Substitution trials on a 94-residue minibinder against adenylyl-sulfate kinase

The target is adenylyl-sulfate kinase from Actinomycetes.

Target sequence: MPDLPTLPPVGVPVLWLCGPSGVGKSTVGWAIFDQLSRTGVRSAFLDLDQVGLCYPAPADDPDNHRIKMANLGRVWPTYRSAGVRCLVLSGGVVTAGDAGAYTAAVPDAALTICRLRAGAAELRARFFRRGWRHDLVDESVAEAEVLDRTGFADLCVDTDGLAVPEVARLVRERAGGWPQR

Starting binder sequence: MVDYEKLLREAIESDDLSFIKDKLFDILKELAKSDLPADEAWAIFFDLMSLFMPYLEAKHGSPFEPRDSFDEPSPIEEFNLFYKAFRKMMRERR

A model of the two together, with the target as the first chain:
Amino acid sequence: MPDLPTLPPVGVPVLWLCGPSGVGKSTVGWAIFDQLSRTGVRSAFLDLDQVGLCYPAPADDPDNHRIKMANLGRVWPTYRSAGVRCLVLSGGVVTAGDAGAYTAAVPDAALTICRLRAGAAELRARFFRRGWRHDLVDESVAEAEVLDRTGFADLCVDTDGLAVPEVARLVRERAGGWPQR
Amino acid sequence: MVDYEKLLREAIESDDLSFIKDKLFDILKELAKSDLPADEAWAIFFDLMSLFMPYLEAKHGSPFEPRDSFDEPSPIEEFNLFYKAFRKMMRERR
Repeated sequence: MPDLPTLPPVGVPVLWLCGPSGVGKSTVGWAIFDQLSRTGVRSAFLDLDQVGLCYPAPADDPDNHRIKMANLGRVWPTYRSAGVRCLVLSGGVVTAGDAGAYTAAVPDAALTICRLRAGAAELRARFFRRGWRHDLVDESVAEAEVLDRTGFADLCVDTDGLAVPEVARLVRERAGGWPQR
Repeated sequence: MVDYEKLLREAIESDDLSFIKDKLFDILKELAKSDLPADEAWAIFFDLMSLFMPYLEAKHGSPFEPRDSFDEPSPIEEFNLFYKAFRKMMRERR
């Protein structure tokens, strides 16, 4: 490009936690938000699974991605007007195409996608300790396998053997001291 | 007609989370196999969740508080698991 305008402005940091059902996406997201709020960083947290809670889901969009993207796109400017310096997102995304479509909803974001990972044995043990004894565990393991194949995340943090606050700190460290500029 | 809410209330009286979850899952399977129209079955699903979510919140605290352990599930996370399971059951109904 022979005539570039100004360099694009540095976007507002957005950290997106993804992973299989039951891996603790929103749990870690709240822990990061708590850490930031205690330091006085103006931050927000949004759980995409909550803003997509709209029934019934269309047959061609069973996870309500269209509503999730629309709601994120409407909420994002509100956070920015309130002076929010960073946003933590949680929500399951299993394809690179879906991740790319969500980027369009937050056009001025510096997006970092972090996959949270737990081994199959650890996922099964967590479900068991939570009192689950049904085949939902198999579905979570299958989602984890899809995520292993897709490779769209900027970083991956293993959660096995760690407490929630430890994972929250590790995610931020692996993301370069997120939301640090 | 099956009184799904009474079945869940009775399970909740046990104060045994694993038993309550197993019973709720079985109640949802029975609901999905019923002859009820889909919108009525979904309405009952949400009624059942409105009984279960306060129990979870009493056990595990607010969904908007940090957790120390992955063994202390957020009520929201638990809702999402049941929602996904019931949605799958309803799709397989046909």

Every structure, contact and binding outcome described here is computed by a model; none has been measured.

Trial 1 combines F46→H and K88→H, on binder helices 3 and 4, with D71→N in a binder loop. The set is predicted to be deleterious, and the starting design remains the best design so far. D71 forms a salt bridge with the target's R129; N71 still hydrogen-bonds to that arginine but carries no charge, which probably weakens the pairing. H46 gains contact with the target's Y55, where F46 has no lasting partner, and H88 loses a slight contact with the target's E139.

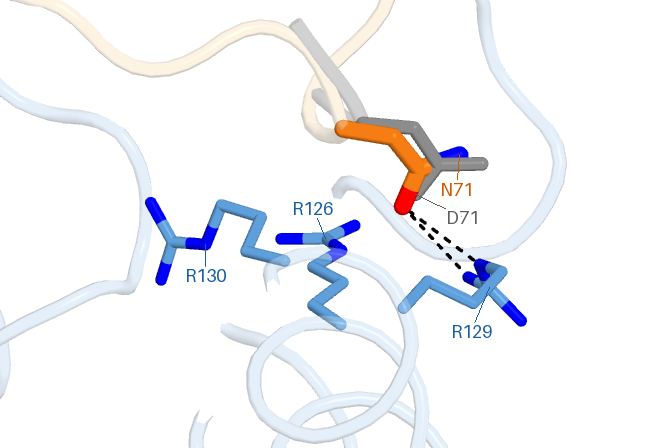
Close-up of D71→N with the target's R126, R129 and R130; the old side chain is gray, the new one orange and the target's residues blue. These views use one predicted model apiece and draw its polar contacts as dashes; the text goes by what most predictions agree on, which may be fewer bonds.

Trial 2 places three substitutions on binder helix 4: E78→K, L81→I and K84→L. The modelled interface deteriorates sharply, so none is carried forward. K84 pairs with the target's E143 and hydrogen-bonds to its S21, whereas L84 only grazes that area. Loss of this charge pairing is a likely contributor. K78 keeps contact with the target's W132 but not the hydrogen bond made by E78, and I81 trades contact with the target's S21 for contact with its L136. Binder E77 also loses its salt bridge with the target's R130.

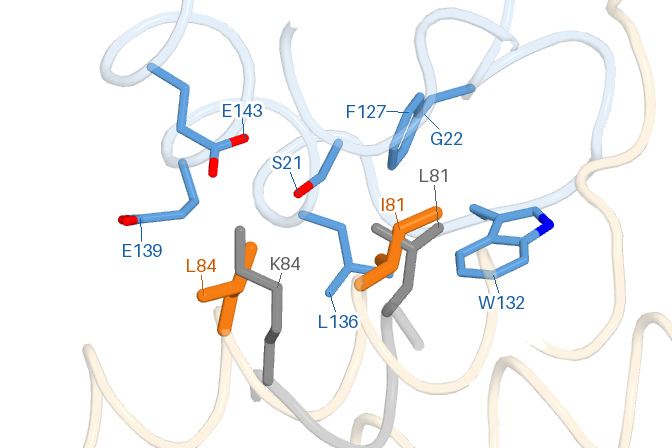
Close-up of L81→I and K84→L with the target's S21, G22, F127, W132, L136, E139 and E143.

Trial 3 tests L17→K on binder helix 2, F70→L in the loop before helix 4, and K84→H on helix 4. Predicted affinity falls by a large margin, and the best design so far is unchanged. F70 fills a pocket formed by the target's G24, V28, R126, T159, V164 and V167. L70 keeps only R126, T159 and V164 of these, perhaps because leucine is smaller and lacks the aromatic ring. H84 loses the contacts K84 makes with the target's S21 and E143, while K17 loses a faint contact with its R130. The separate effects cannot be divided.

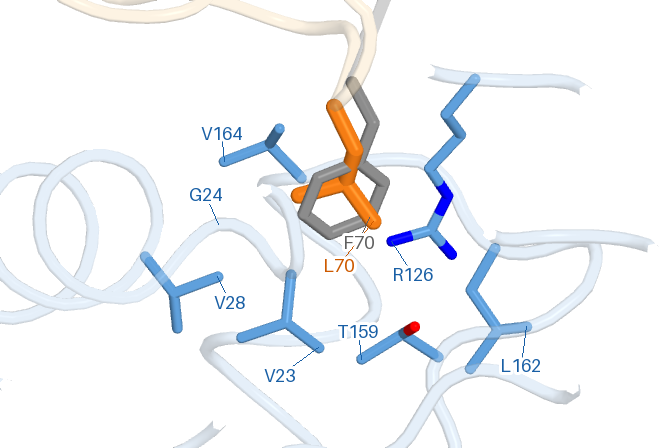
Close-up of F70→L with the target's V23, G24, V28, R126, T159, L162 and V164.

Trial 4 brings together D26→E on binder helix 2, S69→R in the loop and E78→K on helix 4. The combination is predicted to be strongly harmful and is not kept. The model does not place this variant reliably against the target, so there are no new contacts to compare. In the best design so far, E78 hydrogen-bonds to the target's W132; reversing its charge may contribute, but the contacts cannot confirm this. D26 has no lasting contact beforehand, and S69 only brushes the target's V164.

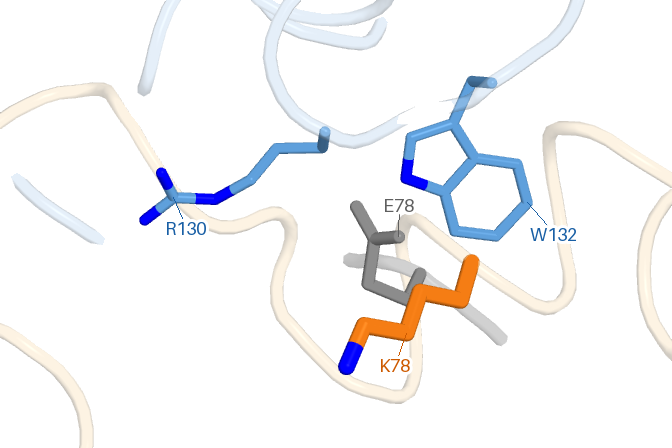
Close-up of E78→K with the target's R130 and W132.

Trial 5 pairs F25→P on binder helix 2 with R67→M in the loop and F82→Y on helix 4. The modelled interface deteriorates, and the previous design stands. F25 lies against the target's H134 and L136, while P25 leaves only a trace of contact with L136. Proline fits poorly within a helix, which may explain part of the loss. M67 still touches the target's T27 and Y82 still touches its W132, but binder E78 loses its contacts with W132.

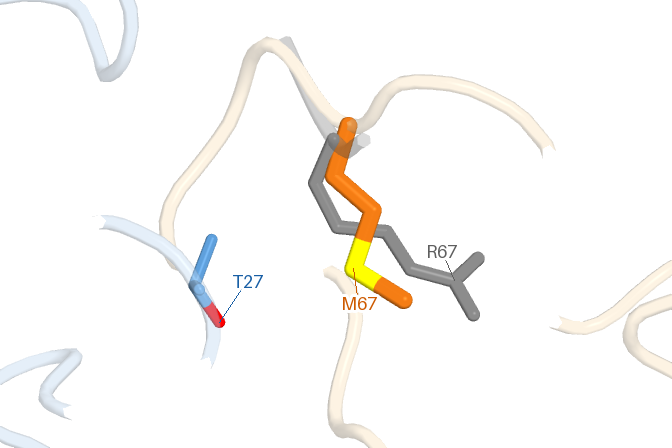
Close-up of R67→M with the target's T27.

Trial 6 changes D71→E in the loop and R87→H and K88→I on binder helix 4. Together they are predicted to be harmful, leaving the best design so far in place. R87 hydrogen-bonds to the backbone of the target's P62 and forms a salt bridge with its D63; H87 does neither. Losing a firmly positive side chain beside D63 is a plausible cause. E71 retains the salt bridge with the target's R129 but also sits near its like-charged E122. I88 contacts the target's E139 more fully than K88 does, without a positive charge to offer it.

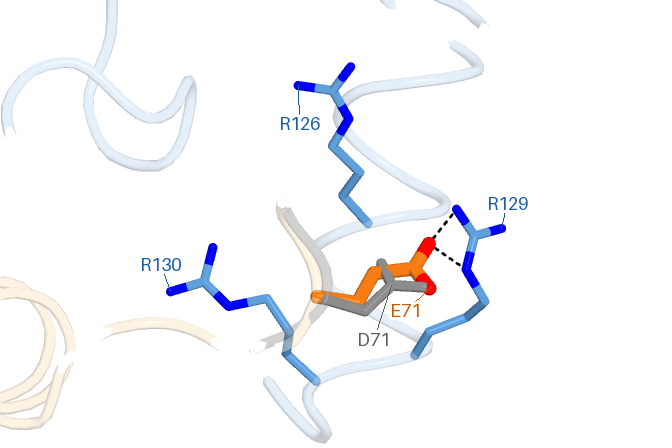
Close-up of D71→E with the target's R126, R129 and R130.

Trial 7 alters F46→M on binder helix 3, P66→A in the loop and E78→Q on helix 4. Predicted affinity falls, and the substitutions are dropped. E78 both hydrogen-bonds to and lies against the target's W132, whereas Q78 makes only marginal contact; the missing negative charge may matter here. A66 offers less surface than P66 and weakens contact with the target's D34. Neither F46 nor M46 has a lasting partner on the target.

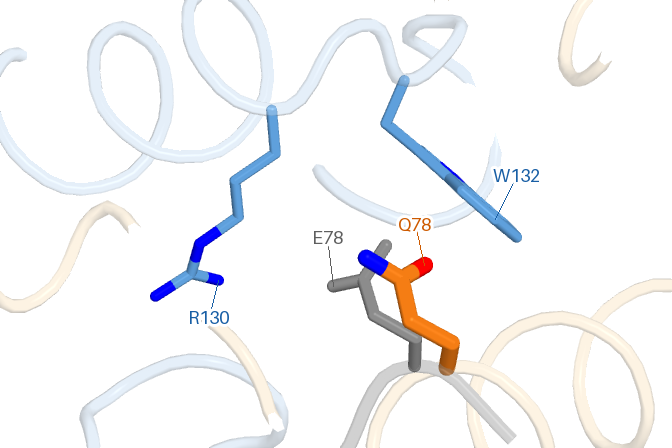
Close-up of E78→Q with the target's R130 and W132.

Trial 8 introduces F25→Y on binder helix 2, with F64→Y and R67→K in loops. The set is predicted to be neutral, so the best design so far stays as it is. Each replacement resembles the original in ring or charge, which probably explains the small effect. Y25 keeps the target's H134 but not L136, Y64 remains against the target's W30, and K67 still touches its T27.

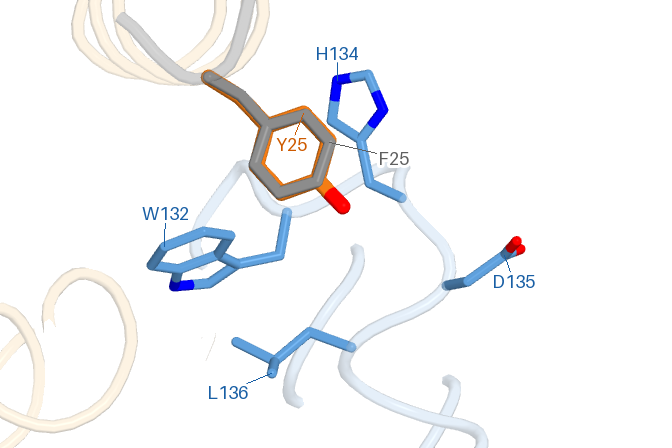
Close-up of F25→Y with the target's W132, H134, D135 and L136.

Trial 9 joins D68→N in the loop to E78→D and L81→F on binder helix 4. This combination is predicted to be deleterious and is set aside. D78 stays against the target's W132 but loses the hydrogen bond, possibly because its side chain is shorter. F81 keeps the contacts of L81 and adds the target's L136. N68 preserves the backbone-to-backbone hydrogen bond with the target's V164. Elsewhere, binder P73 loses the target's R130 and binder I76 loses its Q50.

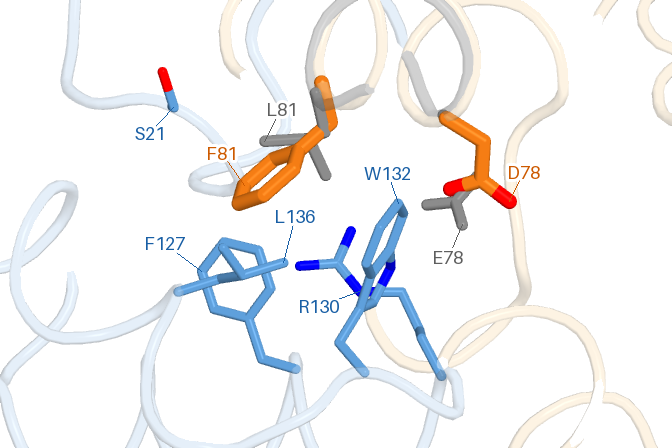
Close-up of L81→F and E78→D with the target's S21, F127, R130, W132 and L136.

Trial 10 makes F64→M and R67→K in binder loops and R87→D on helix 4. The modelled interface deteriorates, and the earlier design is retained. R87's contacts with the target's P62 and D63 disappear; D87 would place negative charge near negative charge, so repulsion is a reasonable explanation. Binder K84 also loses its contacts with the target's S21 and E143. M64 and K67 still reach the target's W30 and T27, respectively.

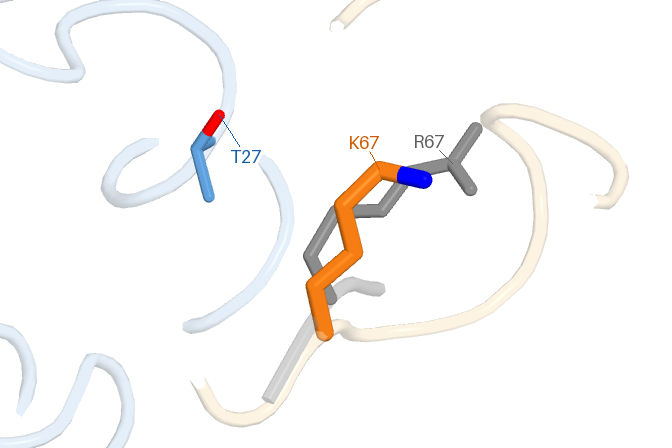
Close-up of R67→K with the target's T27.

Trial 11 substitutes K21→F and D22→E on binder helix 2 and F70→Y in the loop. Predicted affinity falls, and nothing is carried forward. Y70 hydrogen-bonds to the backbone of the target's L162 but loses contact with its V28, T159 and V167. The added hydroxyl may suit this largely nonpolar pocket poorly. F21 gives up a hydrogen bond to the backbone of the target's R130 for broader contact with R130, G131 and W132, and E22 rests against its H134.

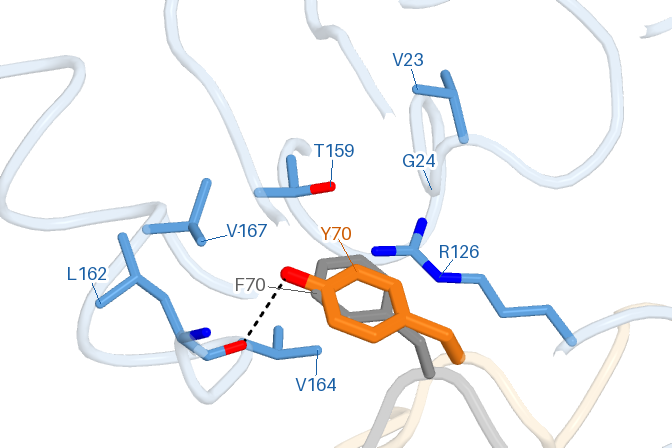
Close-up of F70→Y with the target's V23, G24, R126, T159, L162, V164 and V167.

Trial 12 combines R67→E and F70→L in the loop with R87→N on binder helix 4. The result is predicted to be strongly deleterious, and the best design so far remains unchanged. N87 has no charge to pair with the target's D63 and barely reaches P62, a likely part of the loss. L70 again misses the target's G24, V28 and V167, while E67 still touches its T27. The trial does not separate these changes.

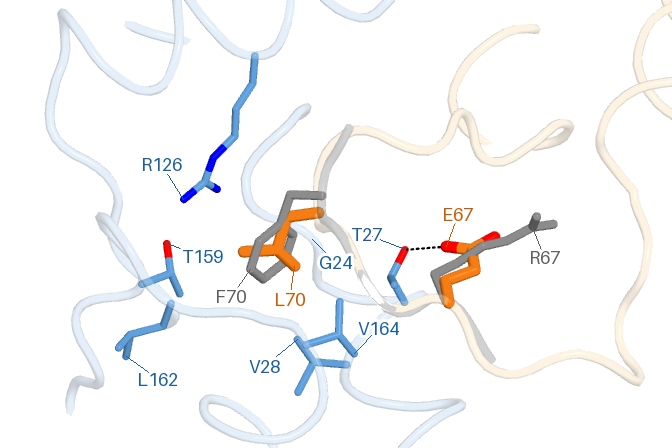
Close-up of F70→L and R67→E with the target's G24, T27, V28, R126, T159, L162 and V164.

Trial 13 applies R67→P and S74→F in the loop and R87→K on binder helix 4. The modelled interface improves, and all three substitutions enter the best design so far. S74 has no lasting partner, whereas F74 lies against the target's T27 and W30; this added aromatic surface may help. P67 keeps contact with T27, and neighboring binder P66 now reaches the target's T27, W30 and A31. K87 preserves both the hydrogen bond to the backbone of the target's P62 and the salt bridge with its D63.

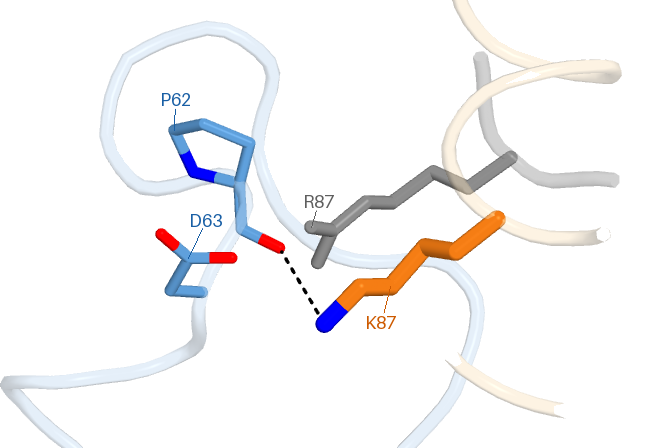
Close-up of R87→K with the target's P62 and D63.

Trial 14 adds A38→E on binder helix 3, D68→E in the loop and Y83→V on helix 4. The set is predicted to be beneficial and becomes part of the best design so far. E38 meets the target's P56, which A38 does not touch, and V83 keeps the target's L53 while gaining Y55. Binder D39 and W42 also reach P56. This wider contact may outweigh the hydrogen bonds that binder E77 loses at the target's K25 and S26. E68 keeps D68's contacts with the target's V164 and P165.

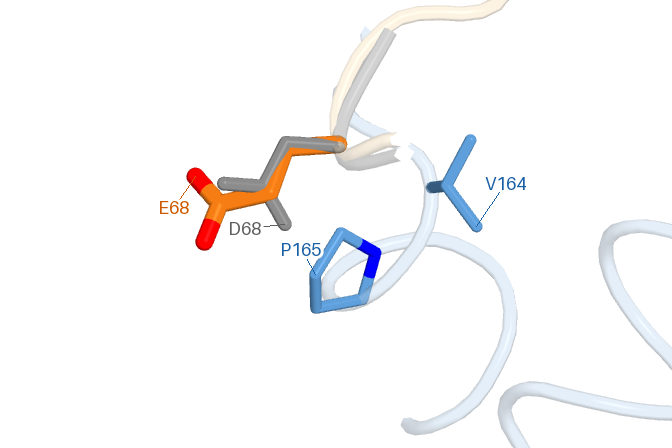
Close-up of D68→E with the target's V164 and P165.

Trial 15 makes K21→L on binder helix 2 and F79→L and L81→V on helix 4. It is predicted to be neutral, and the best design so far is kept. L21 loses the hydrogen bond to the backbone of the target's R130 but touches G131 and W132. L79 has less reach toward the target's Q50 and L53, and V81 keeps W132 while exchanging other contacts for L136. Remaining nonpolar contact may compensate for these losses.

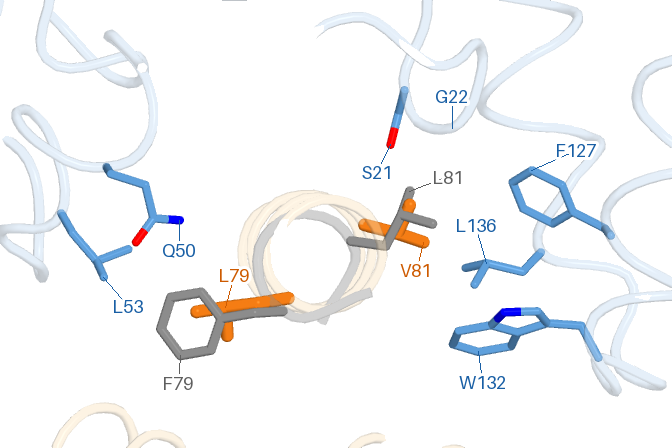
Close-up of L81→V and F79→L with the target's S21, G22, Q50, L53, F127, W132 and L136.

Trial 16 tries F25→Y on binder helix 2 with P66→V and E72→T in the loop. Predicted affinity is essentially unchanged, so the substitutions are not adopted. V66 remains against the target's W30 and A31, exchanging T27 for D34; its similar nonpolar character may explain the tolerance. Y25 moves from the target's R133 and D135 to W132 and H134. Both E72 and T72 only skim the target's R130.

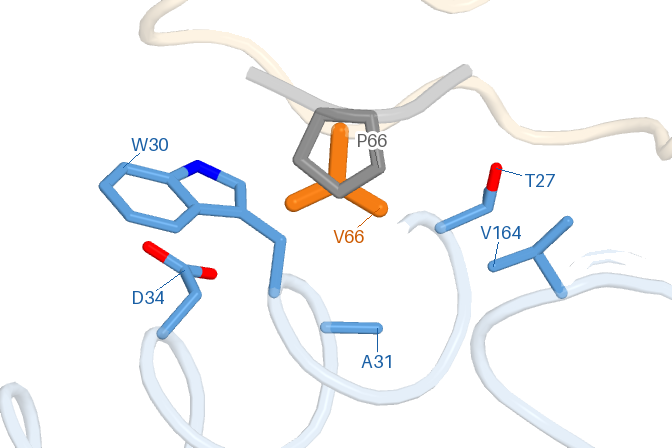
Close-up of P66→V with the target's T27, W30, A31, D34 and V164.

Trial 17 sets L17→I and K21→V on binder helix 2 alongside F64→S in a loop. The combination is predicted to be harmless but brings no gain, and the best design so far stands. V21 loses the hydrogen bond to the backbone of the target's R130 yet contacts G131 and W132, a nonpolar exchange that may limit the cost. S64 retains only slight contact with the target's W30 and D34, and I17 loses the faint touch that L17 has on R130.

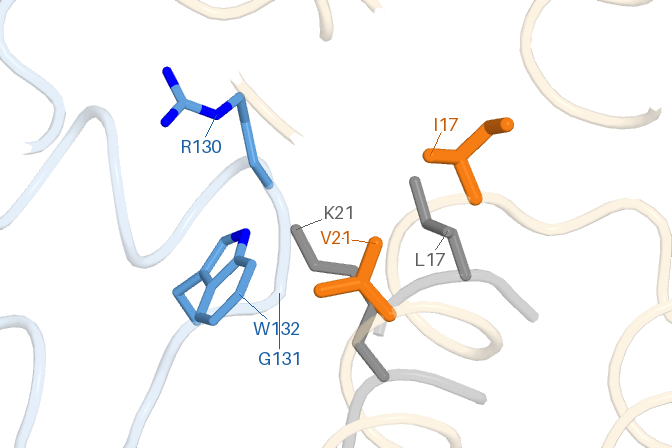
Close-up of K21→V and L17→I with the target's R130, G131 and W132.

Trial 18 tests D22→S on binder helix 2, E72→A in the loop and F79→W on helix 4. The set is predicted to be neutral and is not carried forward. S22 loses D22's salt bridge with the target's R133, while W79 keeps L53 but not Q50. Retaining a large aromatic at position 79 may help hold the interface steady, though the contacts do not clearly explain the balance. A72, like E72, has only marginal contact with R130.

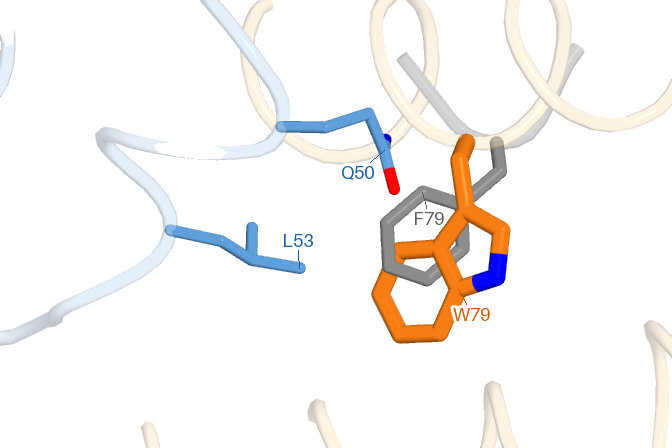
Close-up of F79→W with the target's Q50 and L53.

The overall best is the trial 14 design, which carries R67→P, S74→F, R87→K, A38→E, D68→E and Y83→V. Its predicted affinity is far higher than that of the starting design.

Final binder sequence: MVDYEKLLREAIESDDLSFIKDKLFDILKELAKSDLPEDEAWAIFFDLMSLFMPYLEAKHGSPFEPPESFDEPFPIEEFNLFVKAFKKMMRERR

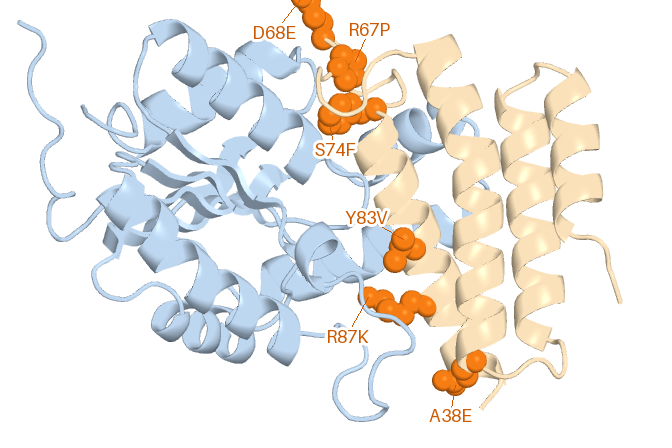
The whole final complex, with the target pale blue, the binder pale orange and the side chains that differ from the start shown as orange spheres.

Against this target, the predictions favor an aromatic, fully nonpolar side chain at binder position 70, facing the pocket around the target's V28, T159, V164 and V167. Every trial that replaces F70 with leucine or tyrosine scores worse, though always alongside other substitutions. Nonpolar contact with the target's W30 and T27 also appears useful: F74 and P67 arrive together in an improved design. Position 64 is more forgiving, since tyrosine and serine both occur in neutral sets.

Charge placement is the other recurring theme. Position 87 favors lysine or arginine beside the target's D63; histidine, asparagine and aspartate appear only in losing sets. Lysine at 84 suits the target's E143, and both sets that replace it fare much worse. Glutamate at 78 looks preferable beside the target's W132, as lysine, glutamine and aspartate all occur in losing combinations. Aspartate at 71 is likewise favored opposite the target's R129, with the same caution about mixed effects.

Several positions allow more freedom. Tyrosine at 25 is neutral in two sets, but proline in that helix is best avoided. Position 21 tolerates leucine or valine in neutral sets, so its hydrogen bond does not seem essential. Position 79 accepts leucine or tryptophan in similar company. At 81, valine is tolerated in the later design, while isoleucine and phenylalanine appear in losing sets made earlier, so no firm size rule follows. Finally, the improvement with E38 and V83 favors extending contact toward the target's P56 and Y55, although their separate contributions, and that of E68, remain unresolved.